Tuning a nanobody against an SRPBCC domain-containing protein, one variant at a time

The target is an SRPBCC domain-containing protein from Echinicola, and the sequence shown may be only one domain of it. The binder is a 124-residue nanobody, the single variable domain of a camelid heavy-chain antibody. Everything below is computed, not measured: both the structures and the verdicts on binding come from a model that scores the interface, and whether any of these designs binds in reality is unknown.

Target: MTSIEHLNPIKASKETVYQALISQEGLGKVWTPKLSVRPEVGAINEFDFDEGYITKMKVLELKDNERVFWECVDSDEEWIGTKISFELIEKDGITDVVLKHYDWRELTDFYRFCNYHWAMFLKRLKEYCEGK

Starting nanobody: QVQLVESGGGLVQAGDSLRLACAASGITFSRYIMGWFRQAPGKEREYIARIRGKDGKAYYADSVKGRYTISRDNAKNTAYLQMNSLKPEDTANYYCAAIFFLFNPEEEEYYMYWGQGTQVTVSS

Residues are numbered sequentially along each chain, not by an antibody numbering scheme.

The site on the target combines two kinds of surface. One is greasy and largely aromatic: W31, W79, F110 and F113 on helices, with F49, Y53 and I54 on strands. The other is acidic: D50 and E51 in one loop, D76 in another, and E78 and D109 on helices. Y116, H117 and R124 lie on helices as well.

The starting nanobody meets this surface with three loops. In CDR1, R31 forms salt bridges with the target's D76 and E78. In CDR2, R50 pairs with D50, the side chain of R52 hydrogen-bonds to the backbone of D50 and E51, and Y59 rests against E51. The long CDR3 supplies most of the greasy contact, through F100, F101, L102, F103, Y110 and M112.

Each variant below is compared with the parent sequence, meaning the best design up to that point. A variant predicted to be better becomes the new parent; otherwise the parent stays as it was.

1. The first variant carried a single CDR2 mutation, Y59R. In the parent sequence, Y59 packed against the target's E51. The change is predicted to be tolerated, with binding about the same, so the parent sequence stayed. R59 kept the contact with E51 and added a salt bridge to it, while the binder's I33 picked up a contact with Y53. A positive side chain naturally suits an acidic partner, but here the extra pairing brought no predicted gain.

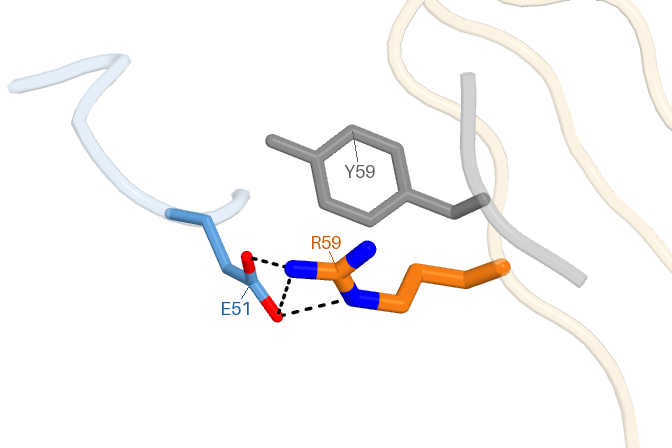
Close-up of Y59R beside the target's E51, with the old side chain in gray, the new one in orange and the target in blue. Dashes in these pictures mark polar contacts in a single prediction; only those that persist from model to model count as bonds in the text.

2. This variant combined two CDR3 mutations, F100Y/Y110F, which add a hydroxyl at one position and remove it at the other. F100 had packed on F110 and F113 of the target; the binder's Y110 had packed on H117 and M120 and hydrogen-bonded to R124. The pair is computed to be neutral, and the parent sequence was kept. Y100 held the same two phenylalanines. F110 of the binder lost the hydrogen bond to R124 but still packed on H117, M120 and now R124, and its backbone hydrogen-bonded to H117. The aromatic rings were preserved at both positions, which may be why so little changed.

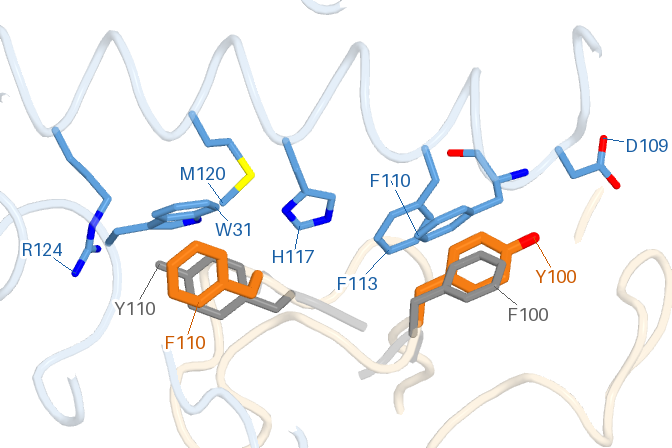
Close-up of F100Y and Y110F, with target residues including F110, F113, H117 and R124.

3. Two CDR3 positions changed again, this time as F101W/Y110D. F101 had packed on the target's Y53 and D76, and Y110 had the contacts with H117, M120 and R124 described above. This variant is predicted to bind more tightly, and it became the new parent sequence. W101 reached F49, Y53, S75 and D76, whereas D110 kept only H117. Elsewhere, Y59 gained a hydrogen bond to E51 and I33 a contact with Y53, while F100 let go of F113. The larger aromatic surface of tryptophan plausibly helped, though the two mutations were never separated here.

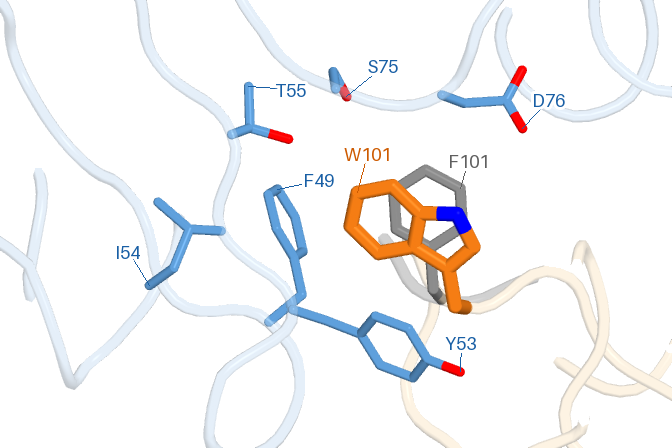
Close-up of F101W, with target residues including F49, Y53, S75 and D76.

4. The next variant was F100Y/W101F, which returned position 101 to its starting residue and put tyrosine beside it. In the parent sequence F100 packed on F110 of the target, and W101 covered F49, Y53, S75 and D76. The pair is predicted to bind more weakly, so the parent sequence was retained. Y100 still packed on F110, but F101 now sat against F49, W79 and F110, without Y53, S75 or D76. The hydrogen bond from Y59 to E51 also disappeared, as did contacts from F103 to F113 and C114. A smaller ring that no longer met the D76 loop is one possible reason, but the loss belongs to the pair.

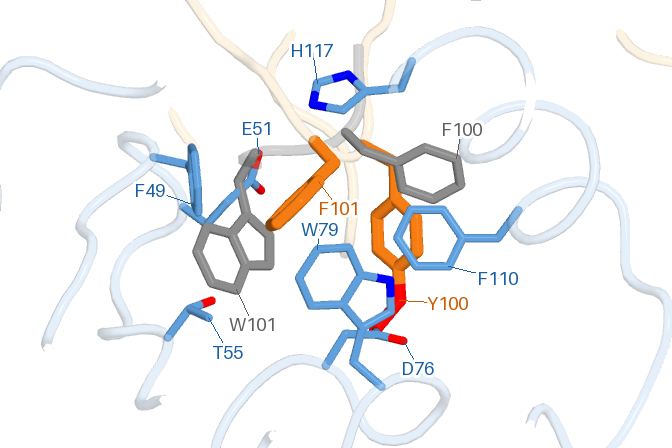
Close-up of F100Y and W101F, with the old binder laid onto the new pose and target residues including F49, D76, W79 and F110.

5. Here a single mutation, F100L, replaced an aromatic CDR3 side chain with a smaller aliphatic one. F100 had packed on F110 of the target. The change is computed to be favorable, and F100L was carried into the parent sequence. L100 kept the contact with F110, while R31 added packing on E78 and M112 added packing on F110. Since the direct contact hardly differs, the predicted gain may come from these neighbors settling better around a smaller side chain.

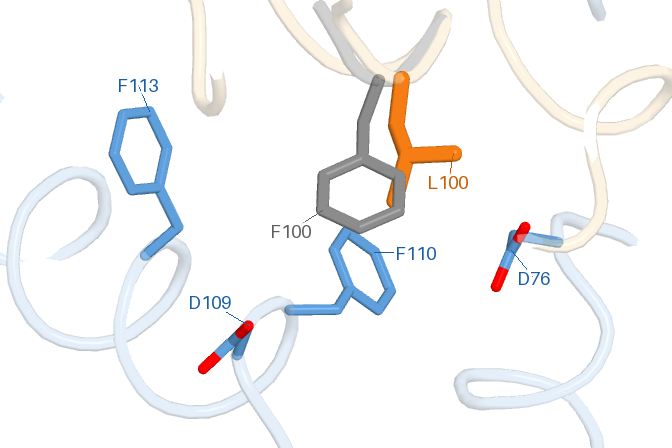
Close-up of F100L, with the target's D76, D109, F110 and F113.

6. This variant joined a CDR1 mutation to a CDR3 one: R31Y/L100T. R31 had formed salt bridges with D76 and E78 and also packed on E78; L100 had packed on F110. The pair is predicted to be highly damaging, and the parent sequence did not change. The binder shifted on the target. Y31 held no lasting contact, T100 moved to F113, and W101 lost I54 and S75. Tyrosine is neutral and cannot replace arginine's charge pairing with two acids, which probably accounts for part of the large loss.

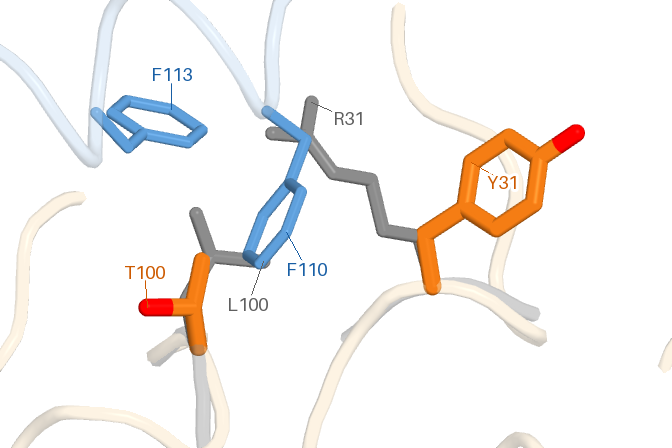
Close-up of R31Y and L100T, with the old binder laid onto the new pose and the target's F110 and F113.

7. K54F/E109L placed greasy side chains at two charged positions, one in CDR2 and one in CDR3. K54 had packed on the target's Y53 and hydrogen-bonded to it through its own backbone, while E109 had only a marginal contact with F113. The variant is computed to be unfavorable, and the parent sequence stayed in place. F54 still packed on Y53 but without the backbone hydrogen bond, and L109 was as marginal as the glutamate before it. That missing bond is the only visible cost, and it does not clearly explain the result.

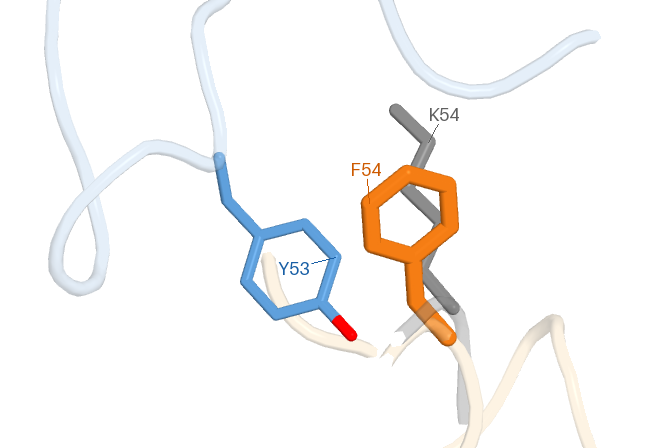
Close-up of K54F next to the target's Y53.

8. W101F/D110Y put the starting residues back at both of these CDR3 positions, now with L100 alongside. W101 had packed on Y53, I54, S75 and D76, and D110 on H117. Predicted binding was essentially unchanged, so the parent sequence was kept. F101 held Y53, S75 and D76 and lost only I54; Y110 stayed on H117. The hydrogen bond from Y59 to E51 was lost. Most of the direct contacts survived, which fits the flat result, and it suggests that the value of W101 and D110 depends on the residues around them.

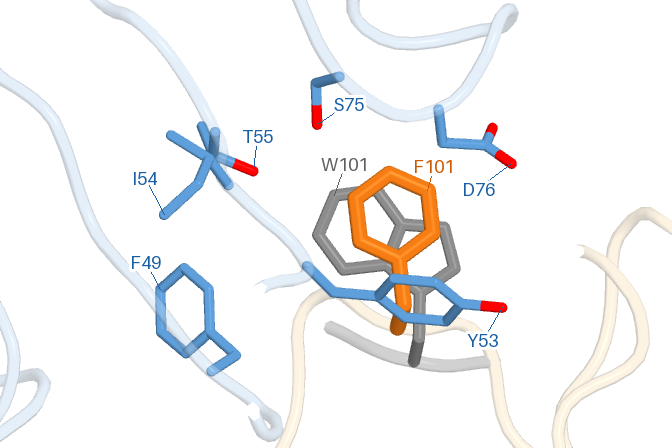
Close-up of W101F, with target residues including Y53, I54, S75 and D76.

9. R52S/Y113V shortened a CDR2 arginine and removed a CDR3 tyrosine. The side chain of R52 had hydrogen-bonded to the backbone of D50 and E51 and packed on Y53; Y113 had hydrogen-bonded to D109 and packed on it. The variant is predicted to bind more weakly, leaving the parent sequence as it was. The binding pose moved. S52 kept a hydrogen bond to the backbone of E51 only, V113 had no stable partner, and R50 lost its salt bridge with D50. Valine's side chain cannot form a hydrogen bond with D109, a likely part of the predicted loss.

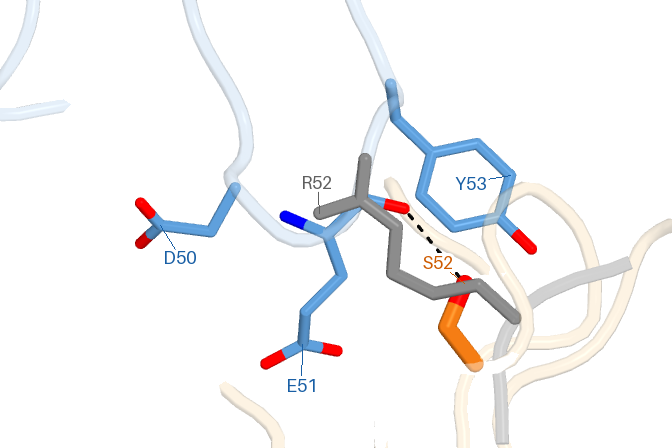
Close-up of R52S, with the target's D50, E51 and Y53.

10. L102G/M112F altered two greasy CDR3 positions. L102 had packed on F49, W79 and F110, and M112 on D109, F110 and F113. Together the mutations are predicted to be severely damaging, and the parent sequence was retained. G102 made only faint contact with F49 and T55. F112 held F110 and F113 but not D109, and Y59 lost its hydrogen bond to E51. Glycine has no side chain with which to cover the target's aromatic residues, which is the likelier source of the loss, though the pair was not split.

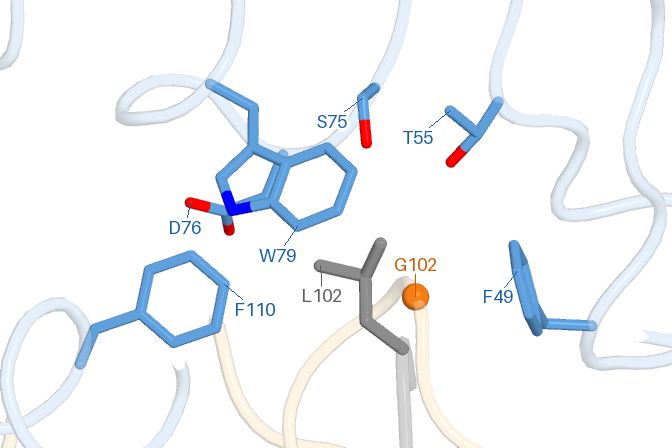
Close-up of L102G, with target residues including F49, T55, W79 and F110.

11. R52W/L100D brought a bulky aromatic into CDR2 and a negative charge into CDR3. R52 had its hydrogen bonds to the backbone of D50 and E51 and its packing on Y53; L100 had packed on F110. The variant is computed to be strongly unfavorable, and the parent sequence stood. The model did not settle on a reliable arrangement, so there are no new contacts to interpret. An aspartate facing a greasy, acidic surface would be expected to fit poorly, but that is general chemistry and not something the structure shows.

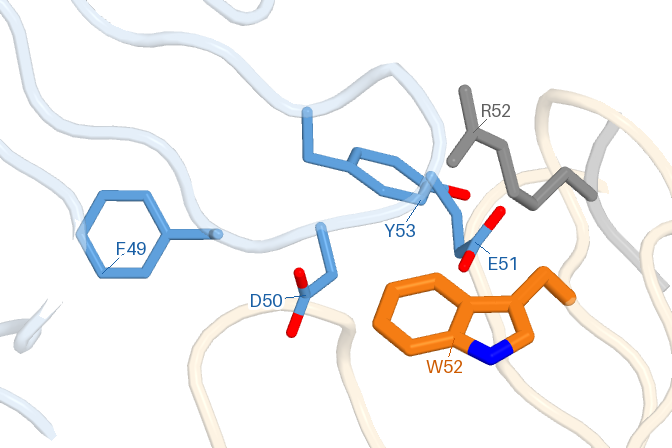
Close-up of R52W, with the target's F49, D50, E51 and Y53.

12. K54I/Y59F made two CDR2 positions greasier. K54 had packed on Y53 and hydrogen-bonded to it through its backbone, and Y59 had hydrogen-bonded to E51 and packed on it. This pair is predicted to bind more weakly, so the parent sequence remained. I54 kept only the packing on Y53, and F59 only the packing on E51. Phenylalanine lacks the hydroxyl that tyrosine offered to the acid, a plausible contributor, although K54I may share the blame.

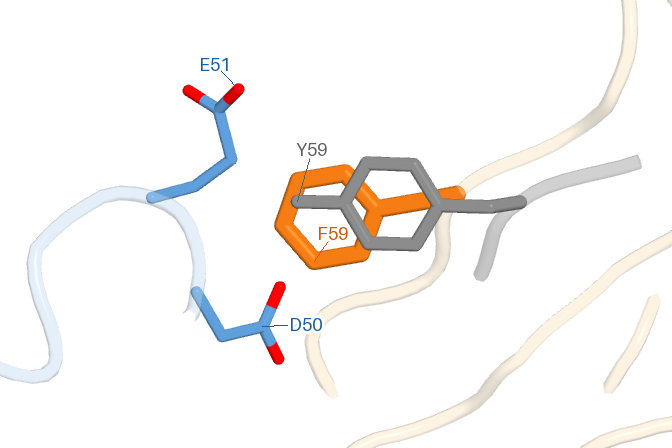
Close-up of Y59F, with the target's D50 and E51.

13. P105S/Y113R changed two outlying parts of CDR3. P105 had grazed D50, and Y113 had hydrogen-bonded to D109 and packed on it. The result is a large predicted loss, and the parent sequence was not replaced. S105 touched D50 as lightly as before. R113 packed on F113 of the target and no longer met D109, and M112 lost D109 too. Arginine could in principle pair with that acid, but the model does not show it doing so; the lost hydrogen bond is a reasonable suspect.

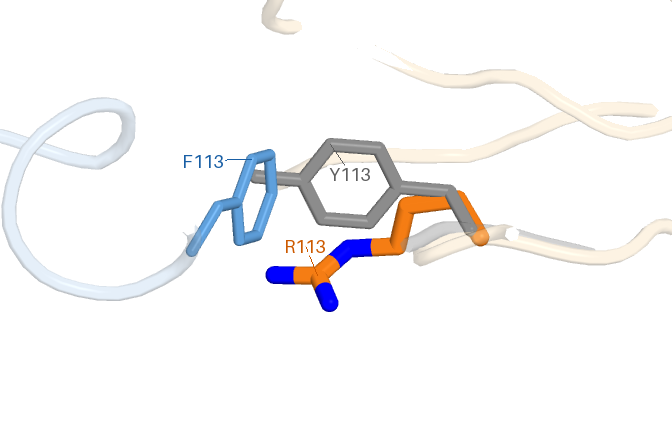
Close-up of Y113R, with the old binder laid onto the new pose and the target's F113.

14. L100Y/L102P changed both residues flanking W101. L100 had packed on F110, and L102 on F49, W79 and F110. The pair is predicted to be advantageous, and it was carried forward as the new parent sequence. Y100 packed on F110 and D76 and hydrogen-bonded to D76, while P102 moved to D50 and Y53. W101 gained F110, F103 gained F49, and the side chain of K54 hydrogen-bonded to the backbone of G52. In exchange, R31 lost its salt bridges with D76 and E78. Tyrosine can offer both an aromatic ring and a polar hydroxyl, which suits a spot between a phenylalanine and an acid, but L102P may matter as much.

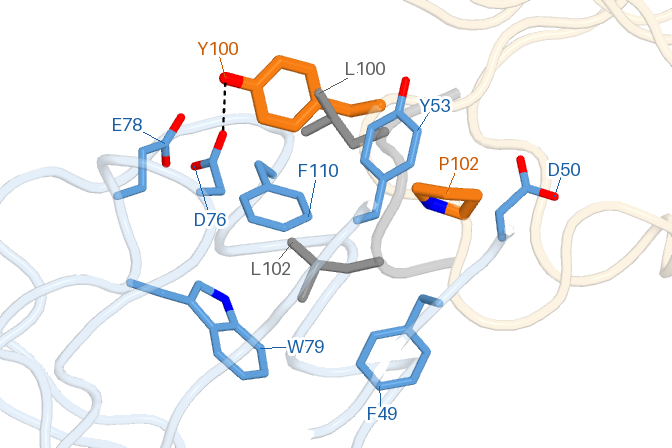
Close-up of L100Y and L102P, with target residues including D50, Y53, D76 and F110.

15. F103L/Y113A trimmed two aromatic CDR3 side chains. F103 had packed on F49, W79, F110, F113 and H117, and Y113 had its hydrogen bond and packing with D109. The variant is predicted to bind far more weakly, and the parent sequence was kept. L103 touched only W31 and F49, and A113 held nothing stable. R31 regained its salt bridge with D76, evidently without making up the difference. Leucine is smaller than phenylalanine and not aromatic, so it probably covers this cluster less well, while the lost D109 contacts may add to the damage.

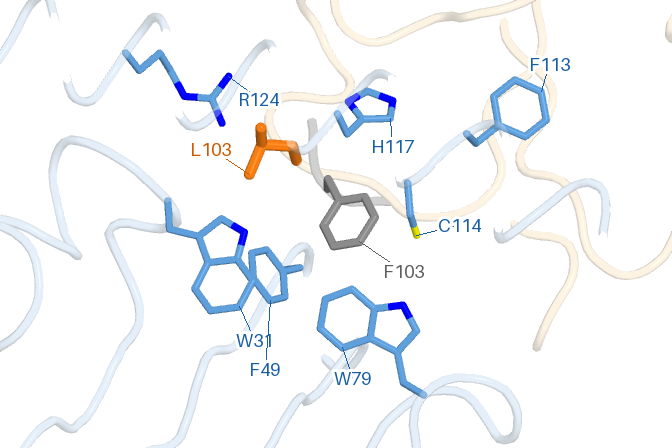
Close-up of F103L, with target residues including W31, F49, W79, F113 and H117.

16. W101F/M112L changed two greasy CDR3 residues to other greasy ones. W101 had packed on F49, Y53, I54, S75, D76 and F110, and M112 on D109, F110 and F113. The pair is computed to be heavily damaging, and the parent sequence held. F101 lost I54 and S75, and L112 kept only F113. Two hydrogen bonds also vanished, from Y100 to D76 and from K54 to the backbone of G52. Reduced contact at both positions is a fair inference for the cause, without saying which mutation weighed more.

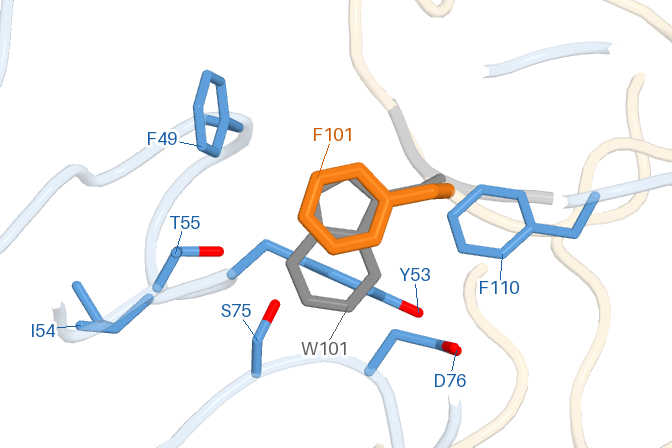
Close-up of W101F, with target residues including F49, Y53, I54, S75, D76 and F110.

17. Y100K/Y113R introduced two positive charges in CDR3. Y100 had hydrogen-bonded to D76 and packed on D76 and F110; Y113 had hydrogen-bonded to D109 and packed on it. The variant is predicted to bind more weakly, and the parent sequence stayed. This came despite new salt bridges, from K100 to D76 and E78 and from R113 to D109. K57 lost its salt bridge with E51, and D110 its contact with F113. The contacts do not really explain the loss; they show only that added charge pairs did not guarantee a better prediction.

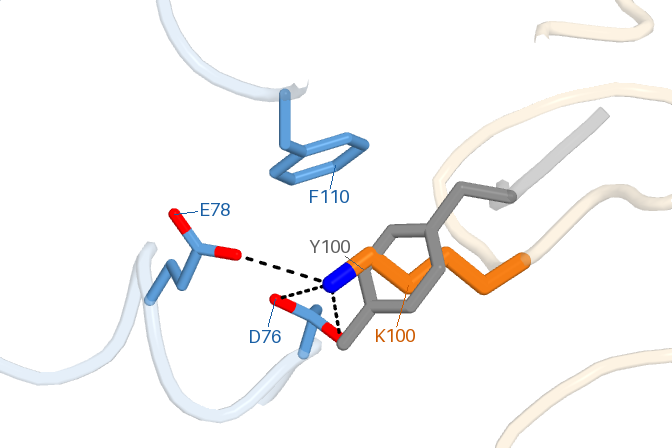
Close-up of Y100K, with the target's D76, E78 and F110.

18. R52Y/K54P changed two neighboring CDR2 positions. The side chain of R52 had hydrogen-bonded to the backbone of D50 and E51 and packed on Y53; that of K54 had hydrogen-bonded to the backbone of G52 and packed on Y53. The pair is predicted to be tolerated, with no real change, so the parent sequence was retained. Y52 packed on E51 and Y53, and P54 had no stable contact. R50 lost its salt bridge with D50, while K57 gained packing on E51 and F103 on W31. Aromatic packing by Y52 may have offset the lost hydrogen bonds.

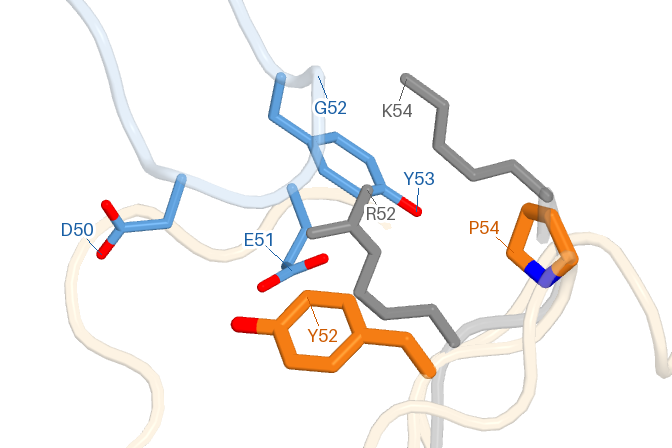
Close-up of R52Y and K54P, with the target's D50, E51, G52 and Y53.

The best design overall is therefore the variant from paragraph 14. It differs from the starting nanobody by F100Y/F101W/L102P/Y110D and is predicted to bind far more tightly, with a confidently modelled interface.

Final nanobody: QVQLVESGGGLVQAGDSLRLACAASGITFSRYIMGWFRQAPGKEREYIARIRGKDGKAYYADSVKGRYTISRDNAKNTAYLQMNSLKPEDTANYYCAAIYWPFNPEEEEDYMYWGQGTQVTVSS

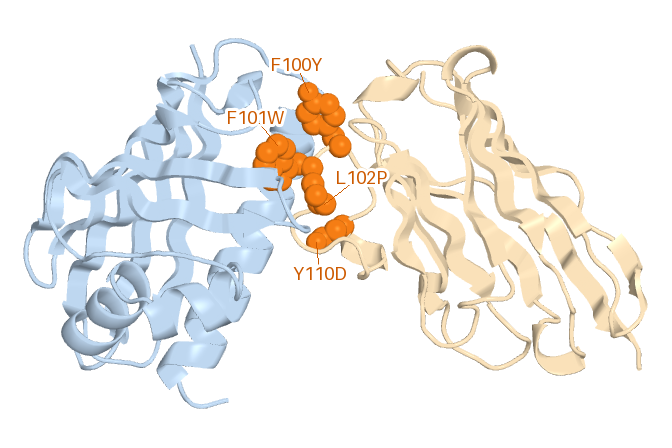
The whole final complex, with the target in pale blue, the binder in pale orange and the side chains that differ from the start shown as orange spheres.

What does this target want from a binder? The predictions favor a CDR3 that covers the greasy surface with large side chains. F103 sits at the center of it, touching F49, W79, F110, F113 and H117, and the one variant that shrank it fared far worse, though Y113 changed too. W101 spans F49, Y53, I54 and the D76 loop. Replacing it with phenylalanine ranged from neutral to very damaging depending on the accompanying mutation, so tryptophan looks like the safer choice, not a strict requirement. M112 is best left alone, since both variants that changed it lost heavily, each alongside another mutation.

Position 100 favors a side chain that can pack on F110. Leucine was a predicted gain on its own, and tyrosine, which also reaches D76, was part of another. Threonine, aspartate and lysine all appeared in losing pairs. At 102, proline was part of a predicted gain and glycine part of a large loss. D110 arrived with W101 in a better variant, but its own value was never isolated.

Around the acids, the predictions favor polar or positive partners, placed with care. Y59 does well to keep a group that can engage E51: arginine was tolerated, while phenylalanine was part of a loss. Y113, which hydrogen-bonds to D109, was replaced in four variants, and all four were predicted to be worse, even when arginine formed a salt bridge there. R52 and K54 allow some freedom, since tyrosine and proline were tolerated together, but the other replacements tried at each position came with losses.

The main things to avoid are shrinking the aromatic core of CDR3, giving up Y113, and assuming that more positive charge must help because the site is acidic. Most of these lessons come from paired mutations, so they are best treated as leads to test one position at a time.